# Substitutions in a nanobody against a DUF4886 domain-containing protein

The target is a DUF4886 domain-containing protein from Verrucomicrobiales.

Target sequence: MKKYLLIIFHLCLLSNVAVAEEKTRILFVGNSYTGQVRGAVTKLFAASPEGKSTELEFVTPGGKTLAFHLANEATTKKIKEGNWDFVVLQDQSQTPAVFPKKFEEAAVKLDKLIDASGAKTVFYQTWGRRDGDKANPKLFPTYESMQKKLSKSYLSAAKRCKARLAPVGDTWSLVRKENPKLGRELYRKDGSHPSAKGAYLAACVFYATIFEKSPGKVGFAGGLSEDERRVVSEALKKTL

Starting nanobody, numbered sequentially along the chain: EVQLVESGGGLVQAGGSLRLSCVASGITEGLVSTAWYRQPPGNERDWVATILDGFTLYADSVKGRFTVSRDNAKNTLYLQMNSLEPEDTATYYCWDNDDYIWGQGTLVTVSS

This is the structural model for those sequences.
């Protein structure tokens, strides 16, 4: 009886020490839509109980697609050999809307590589251009038309891969609807890339998706007022 | 600072061809999603063609006559315009959908 209790105690102690020293390893694979939220993700995670025990890495060449990453040996090697817990996938801002089948083909193949490495895939559902897509104005003349297609495409890929969906785009959509002024301020002046406020929203969604709990009150505010953070928090609750 | 400079516009007779260039400098996003627009005299800018990561899309009015392409090594977007018609008369602008900027335009005049 005492010998088994001592053995169980030593195994639990070694297990607890190993877990306490391990960090959750997260790779973000995307482009500028990922790179420009990196600062907010890093700060939010560092300021939170679950997030401060993470290692974050980013592969975010400007403008690139998931098809580019799938064909890029440096990216696929990093996925295979990096010993990740999560790999977050973001396609170029228009590709899931304009070429949904090409998006899903690349996403599924990358998911297979991630699964084979022992990591979990997270699909980063992005937001539509503020005033529609000027590169595809007949298809996507409005934000709403673009967001509907983006949301559908990312959800389809997540379901097909049995992967997590980080609903940044759907949370963004709710904020635009609930608070139009804040919704427009989620964008930089270009109506595409995230402002500091948009990056904060994305970071909150990643936190909630990865750790399966909302970020609590943390020391990082992303340039949002308390009321604006409340709008983001309420929208996040509705999309998770 | 990102800049786009269009060139290759001019006067051409109907049925002729022109090749427009858009040279980009100061690019941080690469020329992944870029488009050509045109503004006919006294009208709004109309979408002409898009190139997105090697895939191309065209307005119905130019499909089969115009070809968009890109040289990534030169950061240059091209518009090859064949079988030109007087209705193609416009100032042609390149749009960088990644850095969200316009060029200054190049005038194309197609005479009957």
């Amino acid at each position: 009886m005492k010998k088994y209790l001592l053995i169980i105690f030593h195994l639990c102690l070694l297990s607890n020490v190993a877990v306490a020293e391990e960090k959750t390893r997260i790779l973000f694979v995307g482009n500028s839509y990922t790179g420009q939220v990196r600062g907010a993700v890093t700060k939010l995670f560092a300021a939170s109980p679950e997030g401060k025990s993470t290692e974050l890495e980013f592969v975010t060449p400007g403008g690139k697609t998931l098809a580019f990453h799938l064909a890029n040996e440096a990216t696929t090697k990093k996925i295979k050999e990096g010993n990740w817990d999560f790999v977050v996938l973001q396609d170029q801002s228009q590709t899931p809307a304009v070429f949904p089948k090409k998006f899903e083909e690349a996403a599924v193949k990358l998911d297979k590589l991630i699964d084979a490495s022992g990591a979990k895939t997270v699909f980063y559902q992005t937001w539509g251009r503020r005033d529609g897509d000027k590169a595809n104005p007949k298809l996507f003349p409005t934000y709403e038309s673009m967001q509907k297609k983006l949301s559908k495409s990312y959800l389809s890929a997540a379901k097909r891969c049995k992967a997590r969906l980080a609903p940044v785009g759907d949370t963004w959509s709710l904020v635009r609807k609930e608070n139009p002024k804040l919704g427009r301020e989620l964008y930089r002046k270009d109506g595409s890339h995230p402002s500091a406020k948009g990056a904060y929203l994305a970071a909150c969604v990643f936190y909630a998706t990865i750790f399966e709990k909302s970020p609590g009150k943390v020391g990082f505010a992303g340039g949002l007022s308390e009321d604006e953070r409340r709008v983001v928090s309420e929208a996040l609750k509705k999309t998770l | 600072e990102v800049q786009l400079v269009e060139s290759g516009g001019g006067l051409v007779q109907a049925g002729g061809s022109l090749r427009l260039s858009c040279v980009a400098s100061g690019i941080t996003e690469g020329l992944v999603s870029t488009a050509w627009y045109r503004q006919p005299p006294g009208n709004e800018r109309d979408w002409v063609a898009t190139i997105l990561d090697g895939f191309t899309l065209y307005a119905d009015s130019v499909k089969g006559r115009f070809t968009v392409s890109r040289d990534n090594a030169k950061n240059t977007l091209y518009l090859q315009m064949n079988s030109l018609e007087p209705e193609d008369t416009a100032t042609y602008y390149c749009w960088d959908n990644d850095d969200y900027i316009w060029g200054q335009g190049t005038l194309v005049t197609v005479s009957s």

All structures and outcomes here are predictions from a structural model, plausible but not verified by experiment.

## F55S

For the F55S variant, predicted affinity rises relative to the starting nanobody. In CDR2, Phe55 lies against target Phe99 and Lys102. Serine keeps the Phe99 contact and hydrogen-bonds to Lys102, so a small polar group may suit this lysine better than a ring does. The variant becomes the working design.

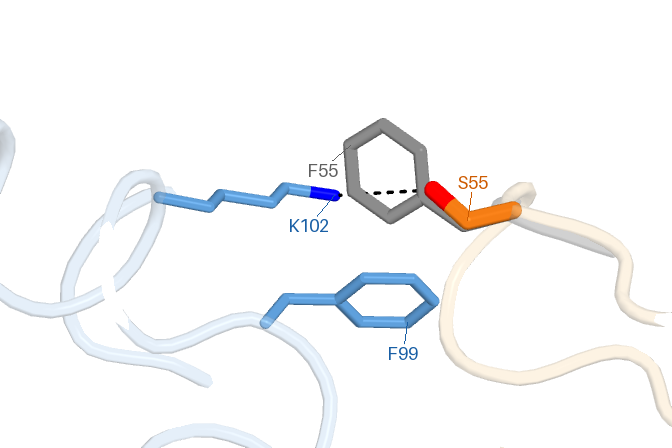
F55S beside target Phe99 and Lys102, with the old side chain gray, the new one orange and target residues blue. Here and below, any dashes link polar atoms that lie close in one sampled model; a bond that most other predictions lack is treated as absent in the text.

## Y100K

The computed effect of Y100K on binding is unfavorable. Tyr100 in CDR3 hydrogen-bonds to target Arg129 and rests against it, Asp190 and Ser192. The lysine variant cannot be placed reliably on the target, so repulsion from Arg129 is only a possible cause. Tyr100 stays.

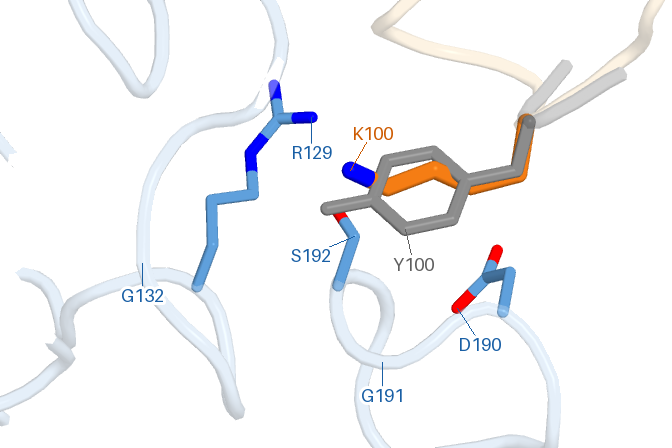
Y100K near target Arg129, Asp190 and Ser192.

## N97S+Y100S

The N97S+Y100S variant is predicted to be a better binder than the working design. In CDR3, Ser97 keeps the asparagine's hydrogen bonds to target Gln94 and Arg129 but gives up Asp133 and Ala135. Of the tyrosine's partners, Ser100 retains only Asp190. These reduced contacts do not explain the gain, and neither substitution can be credited alone. Both are carried forward.

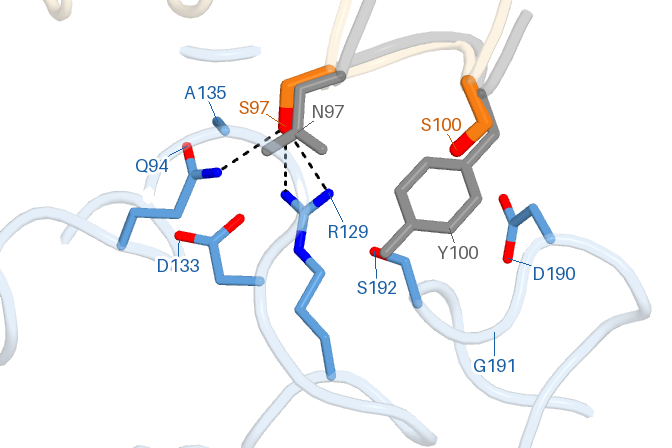
N97S+Y100S with target Gln94, Arg129, Asp133 and Asp190.

## S33D+L52W

With S33D+L52W, modelled binding is greatly diminished. Ser33 in CDR1 hydrogen-bonds to target Gln94, while Leu52 in CDR2 sits against Gln94, Val98 and Phe99. The variant has no dependable bound structure. A buried charge or an oversized ring could be responsible, and neither substitution is kept.

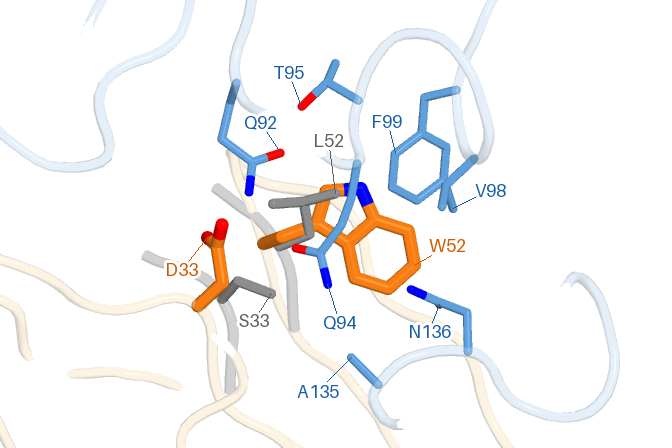
S33D+L52W laid onto the earlier design's pose, near target Gln94, Val98 and Phe99.

## S55P

S55P is a large predicted regression from the working design. Both serine and proline touch target Phe99 in this comparison, so the contacts do not account for the loss. Proline restricts the backbone and removes its amide hydrogen, which may distort the CDR2 loop. Ser55 stays.

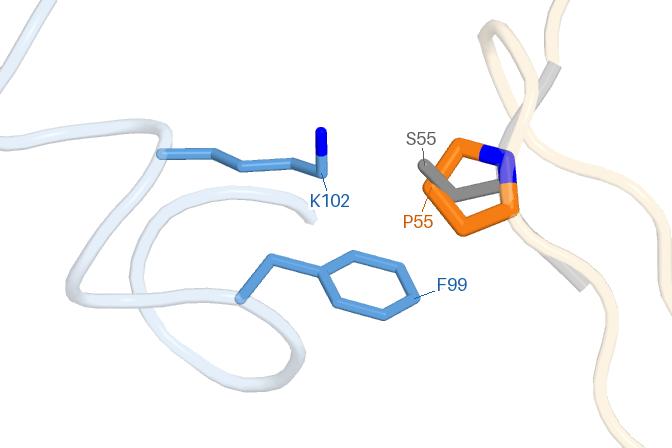
S55P beside target Phe99 and Lys102.

## S97D

For the S97D variant, predicted affinity stays about level. Asp97 keeps the hydrogen bond to target Gln94, replaces serine's hydrogen bonds to Arg129 with a salt bridge, and touches Ala135. It also brings its negative charge close to target Asp133, which plausibly cancels the benefit. The working design keeps Ser97.

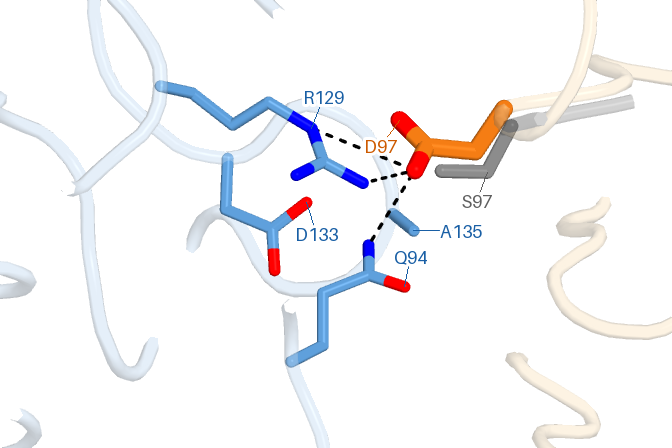
S97D among target Gln94, Arg129, Asp133 and Ala135.

## E29T+T50V

The computed effect of E29T+T50V on binding is strongly unfavorable. Glu29 in CDR1 touches target Gly62 and hydrogen-bonds through its own backbone to Lys64. Thr50 in CDR2 rests on target Ala135 and hydrogen-bonds to its backbone. Valine has a similar shape but no hydroxyl to make that bond. This is a plausible cause, although the substitutions are not separated and the variant's placement is uncertain. Both are dropped.

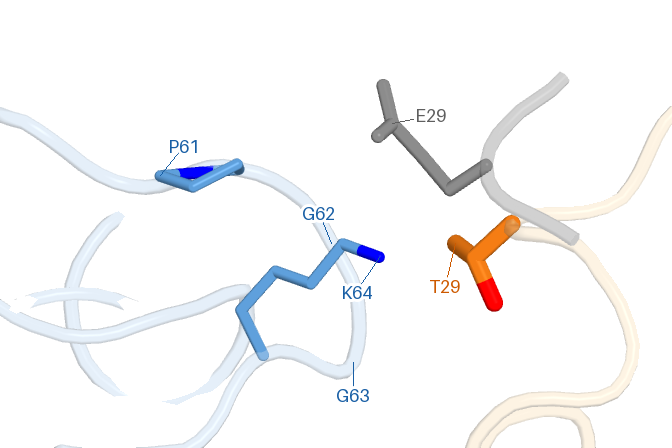
E29T beside target Gly62, Gly63 and Lys64.

## E29S+L52I

The E29S+L52I variant is expected to bind better than the working design. Ser29 keeps the backbone hydrogen bond to target Lys64, though it does not touch Gly62 here. Ile52 meets target Gln94, Val98 and Phe99 as leucine does, and binder Ala35 gains contact with target Ala135. The nanobody may sit more snugly, but the contribution of each substitution is unknown. Both join the working design.

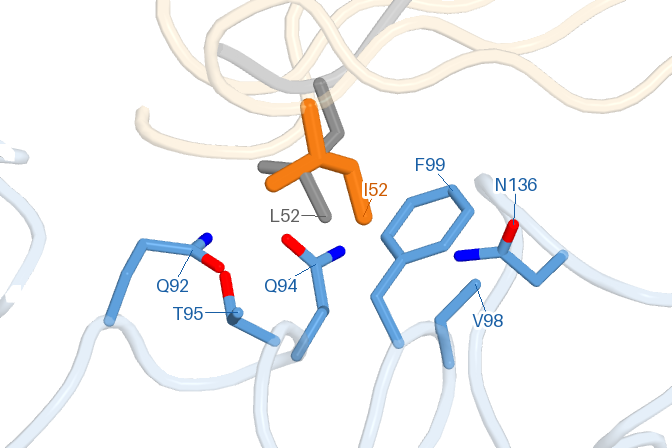
L52I against target Gln94, Val98 and Phe99.

## I52K+S55F

With I52K+S55F, predicted binding is sharply diminished, and no trustworthy complex emerges. Lysine would put a charge where Ile52 meets the hydrophobic target residues Val98 and Phe99. Phenylalanine reverses the earlier favorable substitution and cannot make the hydrogen bond from Ser55 to target Lys102. Both may contribute, and neither is kept.

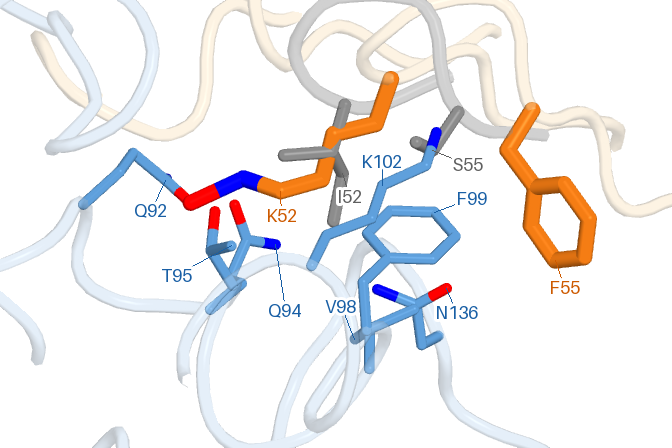
I52K+S55F near target Gln94, Val98, Phe99 and Lys102.

## W95D

W95D is a large computed regression from the working design. Trp95 in CDR3 lies against target Lys134 and Ala135, whereas aspartate only grazes Lys134 and forms no salt bridge. Binder Ser97 also loses a hydrogen bond to target Arg129. New hydrogen bonds from binder Tyr37 and Thr50 to target Ala135 and Asn136, respectively, do not compensate. This lysine seems better served by a broad ring than by an opposite charge, and Trp95 stays.

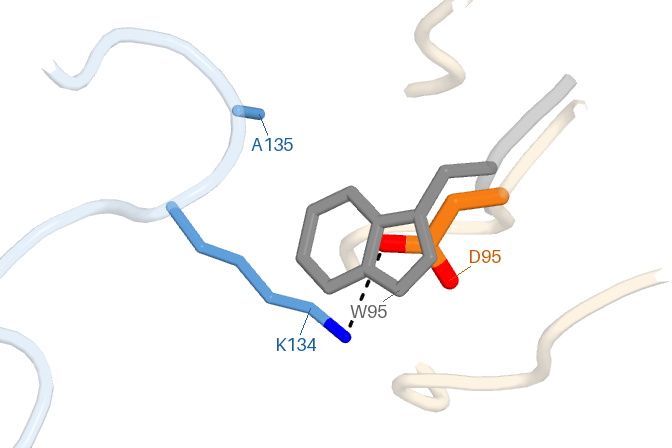
W95D beside target Lys134 and Ala135.

## L57Q

For the L57Q variant, predicted affinity falls. Glutamine still reaches target Val98 and Phe99 from CDR2, but its polar amide probably matches them less well than leucine does. Elsewhere, binder Val32 gains contact with target Lys64, binder Asp98 hydrogen-bonds to target Gln92, and Ser97 loses a hydrogen bond to target Arg129. Leu57 is retained.

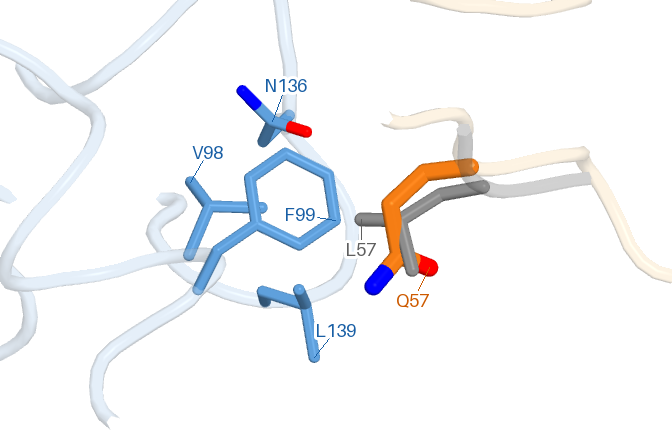
L57Q near target Val98, Phe99 and Leu139.

## S55Y+S97D

The modelled effect of S55Y+S97D on binding is strongly unfavorable. Tyr55 touches target Phe99 and Lys102 but lacks serine's hydrogen bond to the lysine. Asp97 again pairs with target Arg129 close to Asp133, and binder Ala35 loses contact with target Ala135. Because S97D alone is roughly neutral in an earlier design, the ring at position 55 is the likelier cause. Neither is kept.

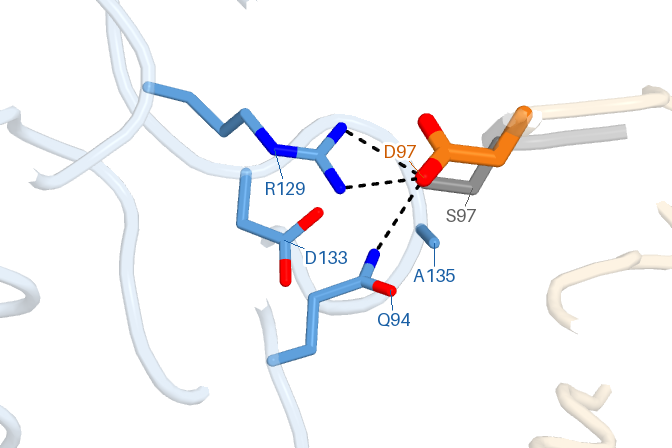
S97D with target Gln94, Arg129, Asp133 and Ala135.

## S33V+S55N

The S33V+S55N variant is predicted to be a far worse binder than the working design. Val33 loses serine's hydrogen bond to target Gln94 and finds no lasting partner, while binder Ala35 loses target Ala135. Asn55 preserves both the contact with target Phe99 and the hydrogen bond to Lys102. This points toward position 33, although the larger residue at 55 may also matter. Both serines stay.

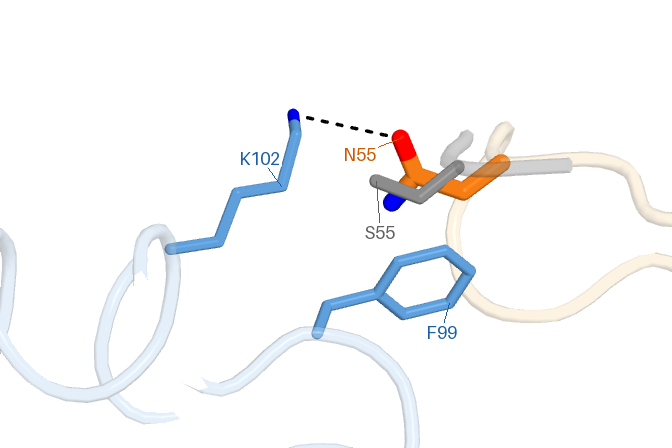
S55N beside target Phe99 and Lys102.

## I52H+T56Q

With I52H+T56Q, computed binding is roughly preserved. His52 keeps target Gln94 and Phe99 and exchanges Val98 for Thr95, to which it hydrogen-bonds. Also in CDR2, Thr56 only brushes target Phe99, and Gln56 makes no persistent contact. Binder Asp53 and Ala35 lose target Thr65 and Ala135, respectively, which may offset the new bond. The working design is unchanged.

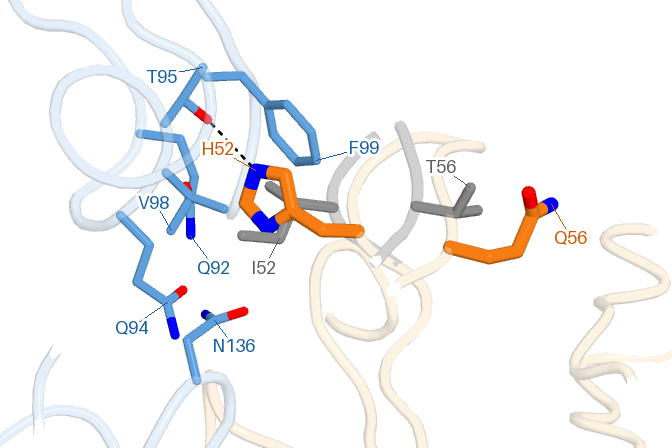
I52H+T56Q near target Gln94, Thr95, Val98 and Phe99.

## G54D

G54D is a predicted improvement on the working design. Gly54 in CDR2 has no stable contact with the target, whereas aspartate forms a salt bridge with Lys102 on a target helix. The gain likely comes from adding a charge pair at a position with no contact to sacrifice. Asp54 is carried forward.

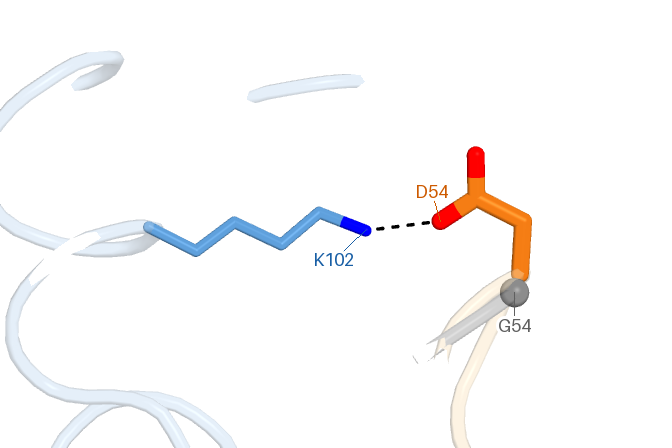
G54D beside target Lys102.

## D53E+L57R

For the D53E+L57R variant, predicted affinity stays about level. In CDR2, Glu53 keeps aspartate's hydrogen bond and contact with target Thr65 and adds a salt bridge to Lys102. Arg57 keeps target Val98 and Phe99, perhaps through its long aliphatic stem, and also reaches Leu139. The extra contacts bring no clear gain, possibly because Asp54 already pairs with Lys102. Neither substitution is adopted.

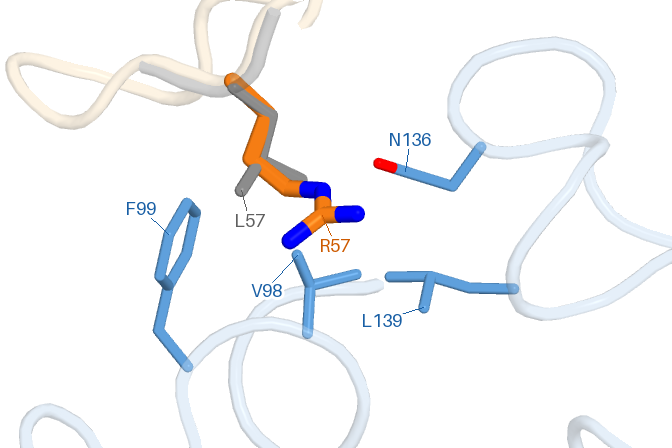
L57R near target Val98, Phe99 and Leu139.

## Final design: E29S+L52I+G54D+F55S+N97S+Y100S

The best design overall is the working design after G54D. It is predicted to bind far better than the starting nanobody, and its interface is modelled with confidence.

Final sequence: EVQLVESGGGLVQAGGSLRLSCVASGITSGLVSTAWYRQPPGNERDWVATIIDDSTLYADSVKGRFTVSRDNAKNTLYLQMNSLEPEDTATYYCWDSDDSIWGQGTLVTVSS

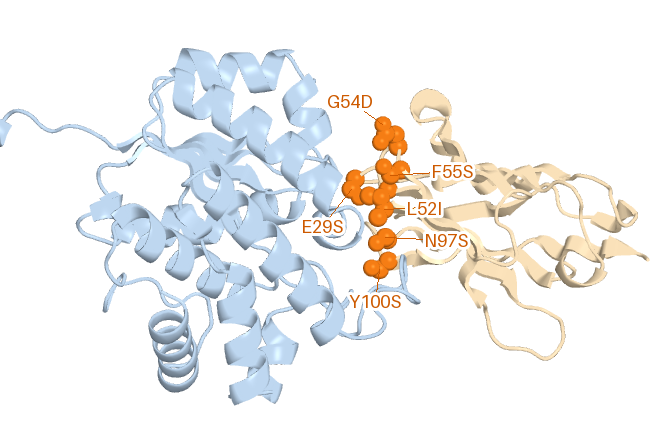
The whole final complex, with the target pale blue, the binder pale orange and side chains that differ from the start as orange spheres.

## What this target wants from a binder

Around target Val98 and Phe99, the predictions favor aliphatic side chains in CDR2, namely Ile52 and Leu57, though histidine at 52 and arginine at 57 are tolerated in paired substitutions. Target Lys102 is best met by an acid at binder position 54 and a small serine at 55, while binder Asp53 hydrogen-bonds to target Thr65.

Small hydroxyl residues are favored at the polar contacts: binder Ser33 and Ser97 bond to target Gln94, Ser97 also to Arg129, and binder Thr50 to the backbone of target Ala135. The target loop carrying Lys134 and Ala135 is further held by aromatics, with binder Trp95 supported by the unvaried framework residues Tyr37, Trp47 and Trp102. Serine suffices at binder positions 29 and 100, although neither substitution is tested alone.

The predictions argue against proline or aromatic rings at 55, aspartate at 95, glutamine at 57 and lysine at 100. With less certainty, because the evidence comes from pairs, they also disfavor removing the hydroxyls at 33 and 50 or placing tryptophan or lysine at 52. An added salt bridge appears most useful where it costs no existing contact and has no like charge on the target beside it.